# Substitutions in an antibody Fv directed at FabZ

FabZ is a dehydratase of bacterial fatty acid synthesis. The site considered here combines loops, which carry both hydrophobic and acidic side chains, with a neighboring helical stretch.

Target sequence: MNILPRKITDKAVVENLIPQKAPFVMVDSLHAFSSEMITAGLTVTADNLFTDNNNFQESGIIEHMAQSVALHTGYDFFLKEEHAPTGYIGAIKKITIEELPKVGDTLITTVHILQEFMGITLVSVSTKCNGEVIAIGEMKTALA

Starting Fv: VH: EVTLKESGPALVKPTQTLTLTCTFSGFSIDTISIIPGWIRQPPGKALEWLANILYLNLKKYNPSLKNRLTISKDTSKNQVVLTMTNMDPVDTATYYCARTDDGKLDVWGQGTMVTVSS VL: DIQMTQSPSSLSASVGDRVTITCLASEDVSNFLAWYQQKPGKAPKLLIYAASSLESGVPSRFSGSGSGTDYTLTISSLQPEDFATYYCQQMKGGEMTFGGGTKVEIK

Predicted structure:
């Protein structure tokens, strides 16, 4: 069940919840949160590191997904009033990407926590663009 | 320990192709946050960026040199290769391998001096 | 195609002086800006990233400020080890451009 009181769309607030800094920030909004899930957003800009020839590249989509997972950890520790652990190491599994977003498109990514075991978290990720799923996959993350 | 080591010829003749290799140690270049790249510096002059190679082989080149540059990586050897065609004496410089990690260009190699002369 | 104009190209200063170096971008670089220190015969060393974030291990006398097209590196109290050449660098769109450098010399 979503426990987020309202969407967080202030980029500065979202950036403080993840370890990455400009220009390597690939999330700009937090839409929903629970112990089991997060929904995060990104609006694709022309000056994004992973934009090439008006398209947001596969590597950018994967980083956006990874940072959405990192945002879950960051917000969880923010609620506990604790410092989030550093280093989000992800193994990327079964990633399927059907099309590339364009400059101006907004990505909405939903992460579900599937399992946690000995400091390793397995998640599923799904990214929508313009209401349609364009990428899905699984990731393993670990705290450094 | 993180290290970046450039290797290649110290002397190249005009019109020849320069090939430089950077060998990375202490981390894997097959990491989404890691952006290997190349920067050069002519003697007594400013730094000039040449190329970066992002995760899944997304390549970025200095627009003024784009037609002369090719960057590639071999993740099995943890190496990145830069090729620069049609070398000229003005290309004489120290060539640095560099690493951007999470948006920070934080590690540089020692550099390798390449002289272009007949 | 973003040009970085760095000023001054050189300056002379004494230990303890406050030093200010300016970098002007030809267009908004959205705080995708870093500052480097380079000593003769050495590779550059990162000082500041994301316009104002201090790199680990860099003394707090170094600070970065600015936004849009105008950025500044400040050394609050110059030390003997700070005599070097300083470069700004932008990375908007994944294409890097360096400033022309500022040589800081002992007076």
């Amino acid at each position: 069940m979503n426990i987020l009181p309202r969407k967080i769309t202030d980029k500065a607030v979202v950036e403080n919840l993840i370890p990455q800094k400009a220009p390597f920030v690939m999330v700009d909004s937090l839409h929903a949160f629970s112990s089991e899930m997060i929904t995060a957003g990104l609006t694709v800009t022309a000056d994004n590191l992973f934009t090439d020839n008006n398209n947001f590249q596969e590597s950018g989509i994967i980083e956006h997904m990874a940072q959405s997972v990192a945002l879950h950890t960051g917000y969880d520790f923010f609620l506990k009033e604790e410092h989030a652990p550093t280093g989000y190491i992800g193994a990327i599994k079964k990633i399927t990407i059907e099309e590339l977003p364009k400059v101006g498109d907004t990505l909405i990514t939903t992460v579900h926590i599937l399992q946690e075991f000995m400091g390793i978290t397995l998640v599923s990720v799904s990214t929508k663009c313009n209401g349609e799923v364009i990428a899905i996959g699984e990731m393993k993350t670990a705290l450094a | 320990e993180v290290t970046l080591k450039e290797s290649g010829p110290a002397l190249v003749k005009p019109t020849q192709t320069l090939t430089l290799t950077c060998t990375f140690s202490g981390f894997s270049i097959d990491t989404i946050s890691i952006i290997p790249g190349w920067i050069r510096q002519p003697p007594g002059k400013a730094l000039e960026w040449l190329a970066n190679i992002l995760y899944l082989n997304l390549k970025k080149y200095n627009p003024s040199l784009k037609n002369r540059l090719t960057i590639s990586k071999d993740t099995s050897k943890n190496q990145v290769v830069l090729t620069m065609t049609n070398m000229d004496p003005v290309d004489t410089a120290t060539y640095y391998c560099a690493r951007t990690d999470d948006g920070k260009l934080d590690v540089w190699g020692q550099g390798t001096m390449v002289t272009v002369s007949s | 195609d973003i040009q970085m104009t760095q000023s001054p190209s050189s300056l002379s200063a004494s230990v303890g002086d406050r030093v200010t170096i300016t970098c002007l971008a030809s267009e908004d670089v959205s705080n995708f800006l870093a500052w480097y220190q380079q000593k003769p015969g050495k590779a550059p060393k990162l000082l500041i990233y994301a316009a104002s974030s201090l790199e680990s291990g860099v003394p707090s006398r170094f600070s970065g400020s600015g936004s849009g097209t105008d950025y500044t590196l400040t050394i609050s109290s110059l030390q003997p080890e700070d005599f070097a050449t300083y470069y700004c660098q932008q990375m908007k769109g994944g294409e890097m451009t360096f400033g022309g450098g500022t040589k800081v010399e002992i007076k």

All structures and shifts in binding described here come from calculation, and none has been checked by experiment. HC and LC mark the binder's heavy and light chains, each numbered sequentially rather than by an antibody scheme. Every variant is compared with the parent, the best design up to that point, which stays in place unless a substitution is said to be kept.

## HC p.Ser33Thr

HC Ser33, in CDR-H1, rests against target Phe24. With threonine there, predicted affinity is lower. The variant cannot be placed reliably on the target, but a branch so near the backbone may fit poorly beside the ring.

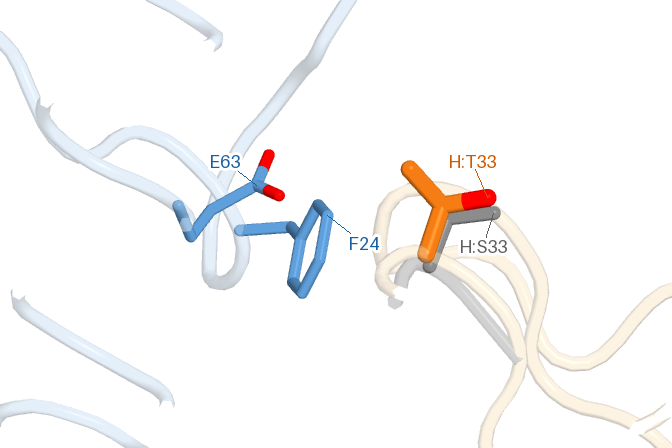
HC p.Ser33Thr beside target Phe24 and Glu63, with the old side chain in gray, the new one in orange and target residues in blue. Dashes in these pictures mark polar contacts in a single prediction; some don't hold up in repeat predictions, and the text doesn't count them.

## HC p.Lys60Tyr / LC p.Ala50Phe

HC Lys60 in CDR-H2 hydrogen-bonds to the backbone of target Thr51, while LC Ala50 in CDR-L2 grazes target Lys21 and Ala22. The aromatic pair is disfavored by the calculation. No dependable binding geometry emerges. Losing the lysine's bond is a plausible cost, though the two effects cannot be separated.

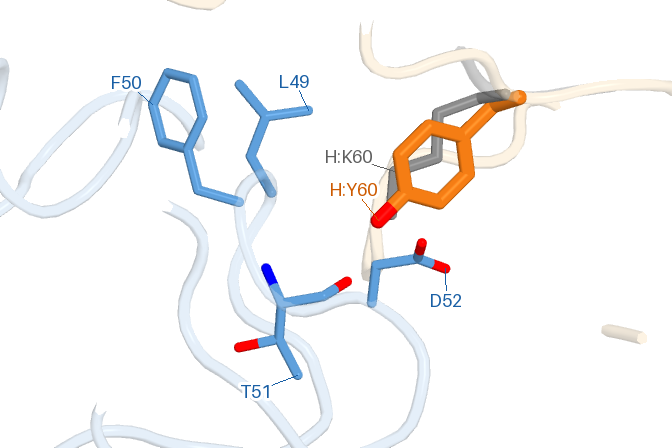
HC p.Lys60Tyr, overlaid on the parent's pose, near target Leu49, Phe50, Thr51 and Asp52.

## LC p.Lys92Tyr

In CDR-L3, LC Lys92 lies against target Asp47. The tyrosine variant is a poorer predicted binder. Its contacts are uncertain, but a rigid ring may suit this spot less well than an aliphatic chain.

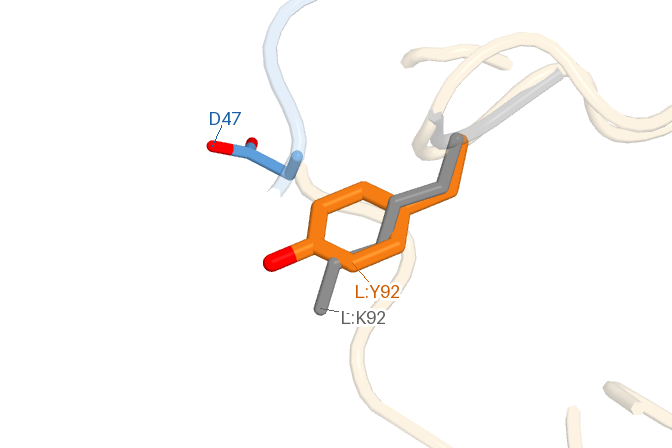
LC p.Lys92Tyr next to target Asp47.

## HC p.Leu56His / LC p.Ala50Asn

Polar side chains replace HC Leu56, which contacts target Glu58 from CDR-H2, and LC Ala50, at the fringe of target Lys21 and Ala22. The modelled interface deteriorates. Without a trustworthy structure, the loss cannot be traced to either substitution.

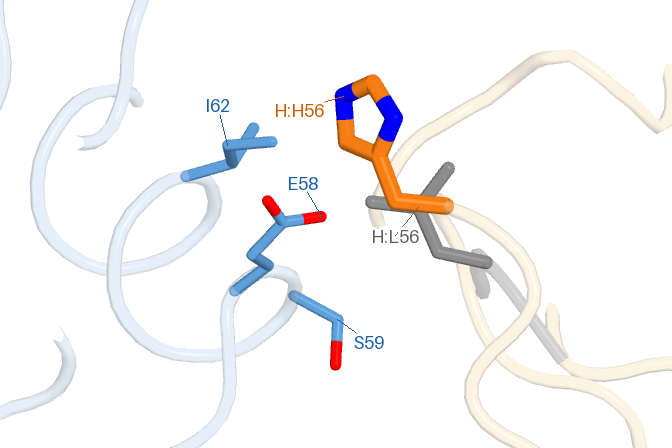
HC p.Leu56His with target Glu58, Ser59 and Ile62.

## LC p.Phe32Leu

The ring of LC Phe32, in CDR-L1, meets target Ala22, Pro23 and Asp47. Leucine gives a higher predicted affinity, and this variant becomes the parent.

LC Leu32 holds on to Ala22 and Pro23 but leaves Asp47, which now forms a salt bridge with LC Lys92. HC Leu56 also reaches target Ser59. Meanwhile, HC Asp102 draws back from target Gln20 and Phe24 and from the like charge of target Glu63. The smaller side chain may let the Fv settle with its charges better matched.

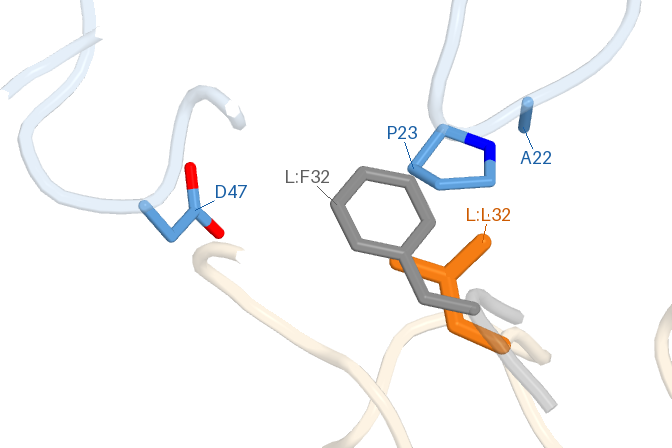
LC p.Phe32Leu among target Ala22, Pro23 and Asp47.

## HC p.Ile35Phe / LC p.Gly93Lys

HC Ile35 in CDR-H1 sits against target Leu49, and LC Gly93 in CDR-L3 shares a main-chain hydrogen bond with target Asp47. Enlarging both is expected to reduce affinity sharply. The complex is not modelled with confidence, and crowding at either position could be responsible.

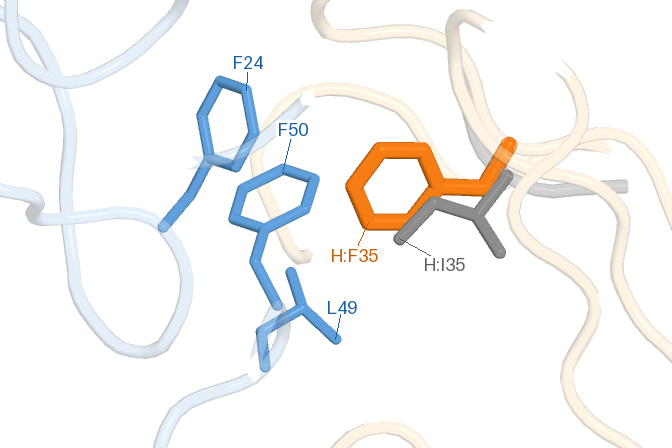
HC p.Ile35Phe near target Phe24, Leu49 and Phe50.

## LC p.Met91Ile

LC Met91 in CDR-L3 only brushes target Pro23 in the parent. Isoleucine is strongly disfavored by the calculation. No reliable pose results, and so light a contact does not explain so large a loss. Branching may disturb the loop itself.

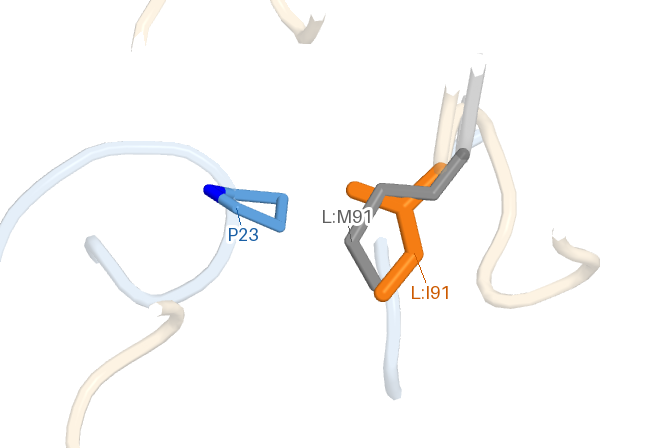
LC p.Met91Ile beside target Pro23.

## HC p.Gly103Tyr

HC Gly103 in CDR-H3 lies just within reach of target Pro23 and Phe24. Predicted affinity is much lower with tyrosine. The binding mode becomes uncertain, perhaps because there is no room for a ring or because the loop needs glycine's backbone freedom.

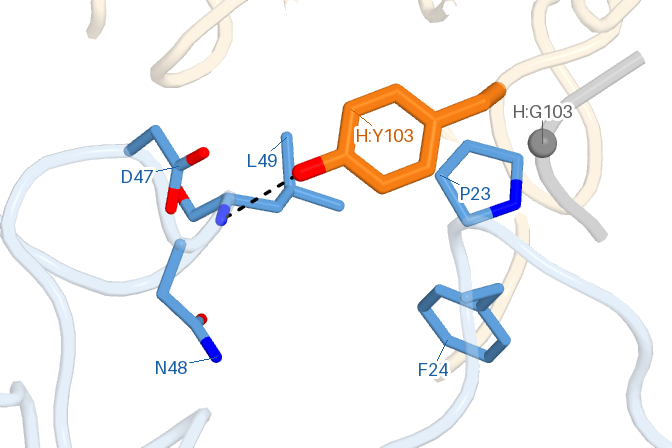
HC p.Gly103Tyr with target Pro23, Phe24, Asp47, Asn48 and Leu49.

## HC p.Ile32Thr / HC p.Leu56Phe

Both positions face the target's helical stretch: HC Ile32 in CDR-H1 touches Ile62 and Glu63, and HC Leu56 touches Glu58 and Ser59. This variant is a far poorer predicted binder. Its contacts cannot be assigned. Threonine gives up hydrophobic surface and phenylalanine adds bulk, either of which might spoil the fit.

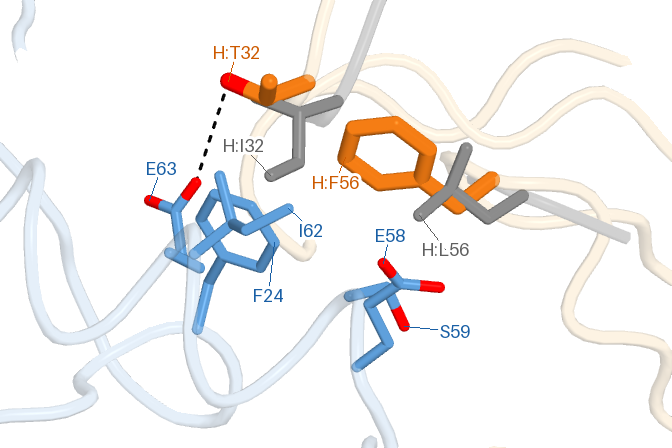
HC p.Ile32Thr / HC p.Leu56Phe around target Phe24, Glu58, Ser59, Ile62 and Glu63.

## HC p.Leu54Met / HC p.Lys60Ser

HC Leu54 in CDR-H2 nestles against target Leu49 and Phe50, while HC Lys60 now bonds to the backbone of target Leu49 as well as Thr51. With methionine and serine, the modelled interface deteriorates severely. No credible arrangement is found. Serine is probably too short to make the lysine's bonds, although methionine may share the blame.

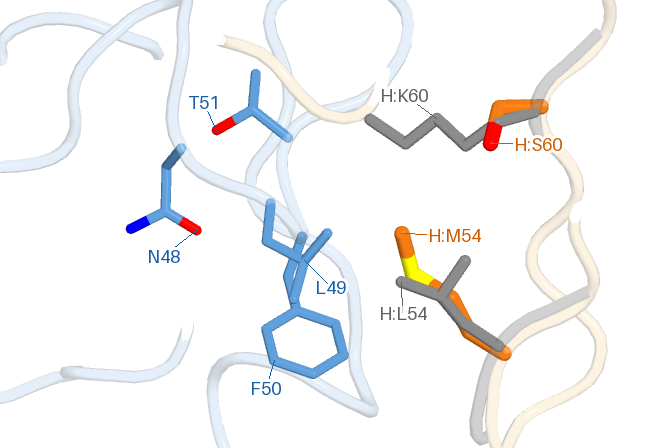
HC p.Leu54Met / HC p.Lys60Ser, overlaid on the parent's pose, near target Asn48, Leu49, Phe50 and Thr51.

## HC p.Lys60Arg

Arginine preserves the charge of HC Lys60, the hydrogen-bond donor to the backbone of target Leu49 and Thr51. Predicted affinity falls steeply. The pose is unresolved, but charge alone appears insufficient: a broad, flat guanidinium group may not fit where a compact amine does.

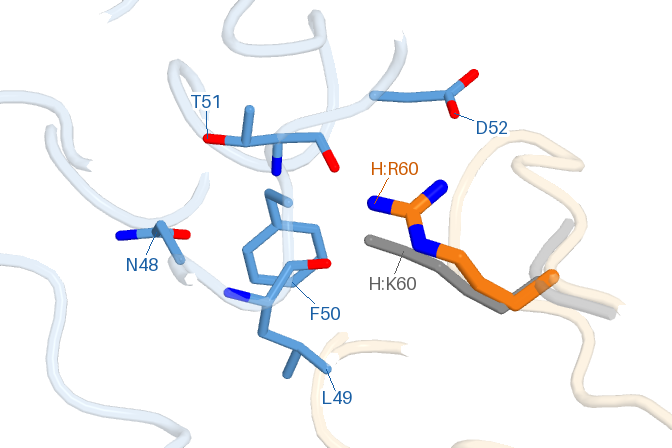
HC p.Lys60Arg, overlaid on the parent's pose, along target residues Asn48 to Asp52.

## HC p.Ser33Arg

A long, positively charged side chain replaces HC Ser33, the neighbor of target Phe24. The calculation favors this substitution, and it is kept.

HC Arg33 also lies on Phe24 and gains no new partner, so the contacts do not settle the reason. Unlike threonine, arginine is unbranched near the backbone, and it may offer the ring more surface without crowding it.

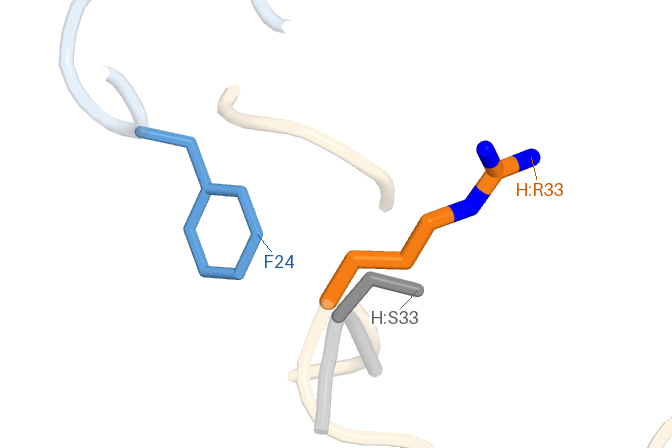
HC p.Ser33Arg beside target Phe24.

## HC p.Leu56Phe / HC p.Asp102Ile

HC Leu56 leans on target Glu58 and Ser59, whereas HC Asp102 in CDR-H3 has only marginal contact with target Gln20 and Phe24. Together, the substitutions are expected to reduce affinity greatly. The model offers no firm placement. Phenylalanine at HC 56 has now appeared in two heavily disfavored pairs, which casts suspicion on it without isolating it.

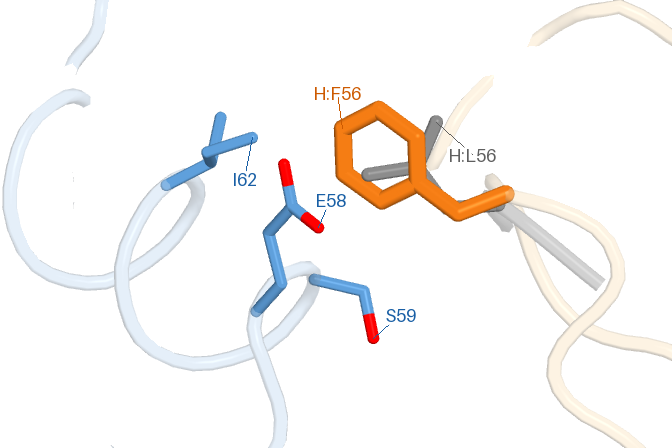
HC p.Leu56Phe, overlaid on the parent's pose, with target Glu58, Ser59 and Ile62.

## LC p.Ser30Lys / LC p.Lys92Arg

LC Ser30 in CDR-L1 scarcely reaches target Asp47 in the parent, while LC Lys92 lies against that residue in a salt bridge. The modelled interface improves, and both substitutions pass into the parent.

LC Lys30 forms a new salt bridge with Asp47 and LC Arg92 maintains the existing one, although LC Gly93 loses its main-chain bond. The added charge pair is a likely source of the gain, but neither substitution is tested alone.

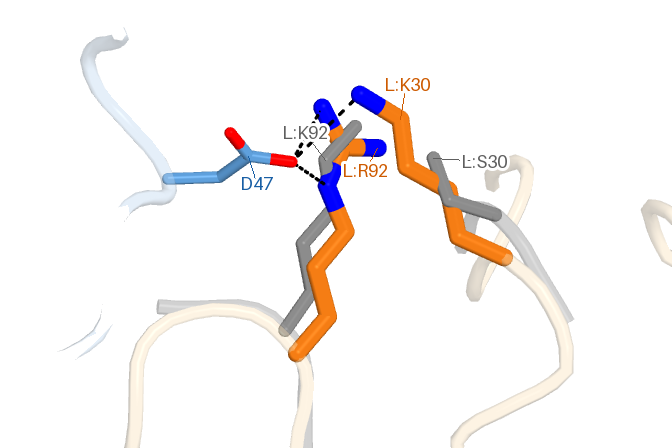
LC p.Ser30Lys / LC p.Lys92Arg around target Asp47.

## LC p.Gly93Tyr

LC Gly93 now makes only glancing contact with target Asp47 and Leu49. Tyrosine yields a poorer predicted binder.

The new residue lies against target Ala46 and Asp47. Across the interface, HC Ile32 trades target Phe50 for Ile62, and HC Ile35 loses target Phe24. The local gain may therefore shift the Fv at the expense of hydrophobic packing elsewhere.

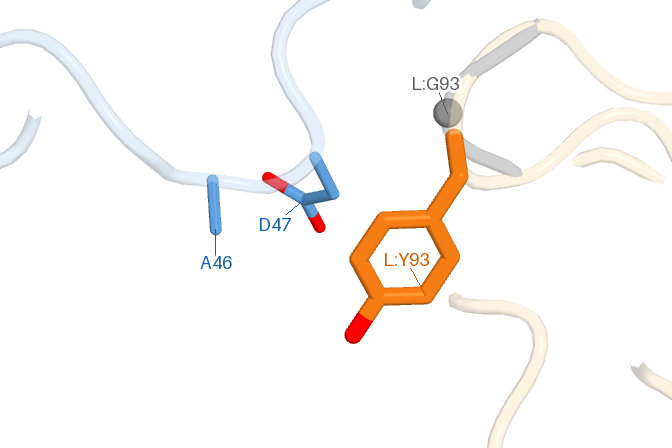
LC p.Gly93Tyr next to target Ala46 and Asp47.

## HC p.Lys60Arg in the updated parent

HC Lys60 still bonds to the backbone of target Leu49 and Thr51, in a parent that has since acquired HC Arg33, LC Lys30 and LC Arg92. Arginine at HC 60 is heavily disfavored by the calculation. Once more there is no convincing pose, which supports a specific need for lysine's geometry.

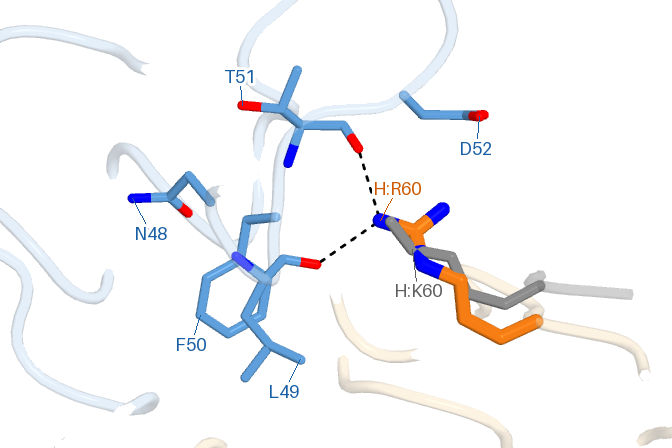
HC p.Lys60Arg beside target residues Asn48 to Asp52.

## HC p.Tyr55Trp / LC p.Arg92Leu

HC Tyr55 in CDR-H2 contacts target Ser59, and LC Arg92 both touches target Asp47 and pairs with its charge. Predicted affinity is higher with tryptophan and leucine, and both are kept.

The larger ring of HC Trp55 spans target Ser59 and Ile62. LC Leu92 stays against Asp47 without a salt bridge, LC Gly93 regains its main-chain bond, and HC Ile35 loses target Phe24. Wider helix coverage and the restored bond may outweigh the losses, though each substitution's share is unknown.

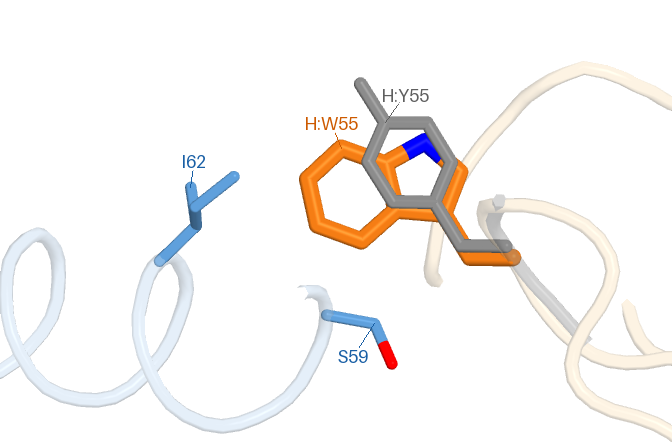
HC p.Tyr55Trp with target Ser59 and Ile62.

## HC p.Ser33Arg / HC p.Tyr55Trp / LC p.Ser30Lys / LC p.Phe32Leu / LC p.Lys92Leu

The best design of the series carries these five substitutions and is a far better predicted binder than the starting Fv. Its interface is modelled with confidence.

Final Fv: VH: EVTLKESGPALVKPTQTLTLTCTFSGFSIDTIRIIPGWIRQPPGKALEWLANILWLNLKKYNPSLKNRLTISKDTSKNQVVLTMTNMDPVDTATYYCARTDDGKLDVWGQGTMVTVSS VL: DIQMTQSPSSLSASVGDRVTITCLASEDVKNLLAWYQQKPGKAPKLLIYAASSLESGVPSRFSGSGSGTDYTLTISSLQPEDFATYYCQQMLGGEMTFGGGTKVEIK

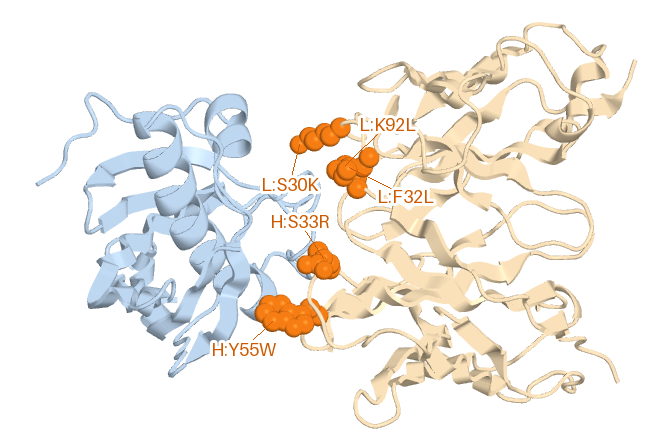
The final complex, with the target in pale blue, the binder in pale orange and side chains that differ from the start as orange spheres.

## What FabZ wants from a binder

The predictions favor aliphatic side chains over target Leu49 and Phe50, supplied by HC Ile32, Ile35, Leu54 and Leu58. Beside them, lysine at HC 60 bonds to the target's loop backbone, a role that even arginine does not appear to fill. Along the helix, the favored design places HC Leu56 on target Glu58 and Ser59, and the broad ring of HC Trp55 on Ser59 and Ile62. At HC 33, arginine is favored over serine and threonine is disfavored, although this position is not among the main contacts of the final model.

On the light chain, the calculation prefers leucine to phenylalanine at LC 32, against target Ala22 and Pro23. Target Asp47 is best served in these models by a salt bridge from LC Lys30, a main-chain bond from LC Gly93 and a nonaromatic neighbor at LC 92, which need not be charged in the final combination.

The predictions argue against replacing HC Lys60, putting bulky residues in place of HC Gly103 or LC Gly93, and exchanging LC Met91 for isoleucine. Rings at HC 35 and HC 56 also look unpromising, though that evidence comes only from paired substitutions.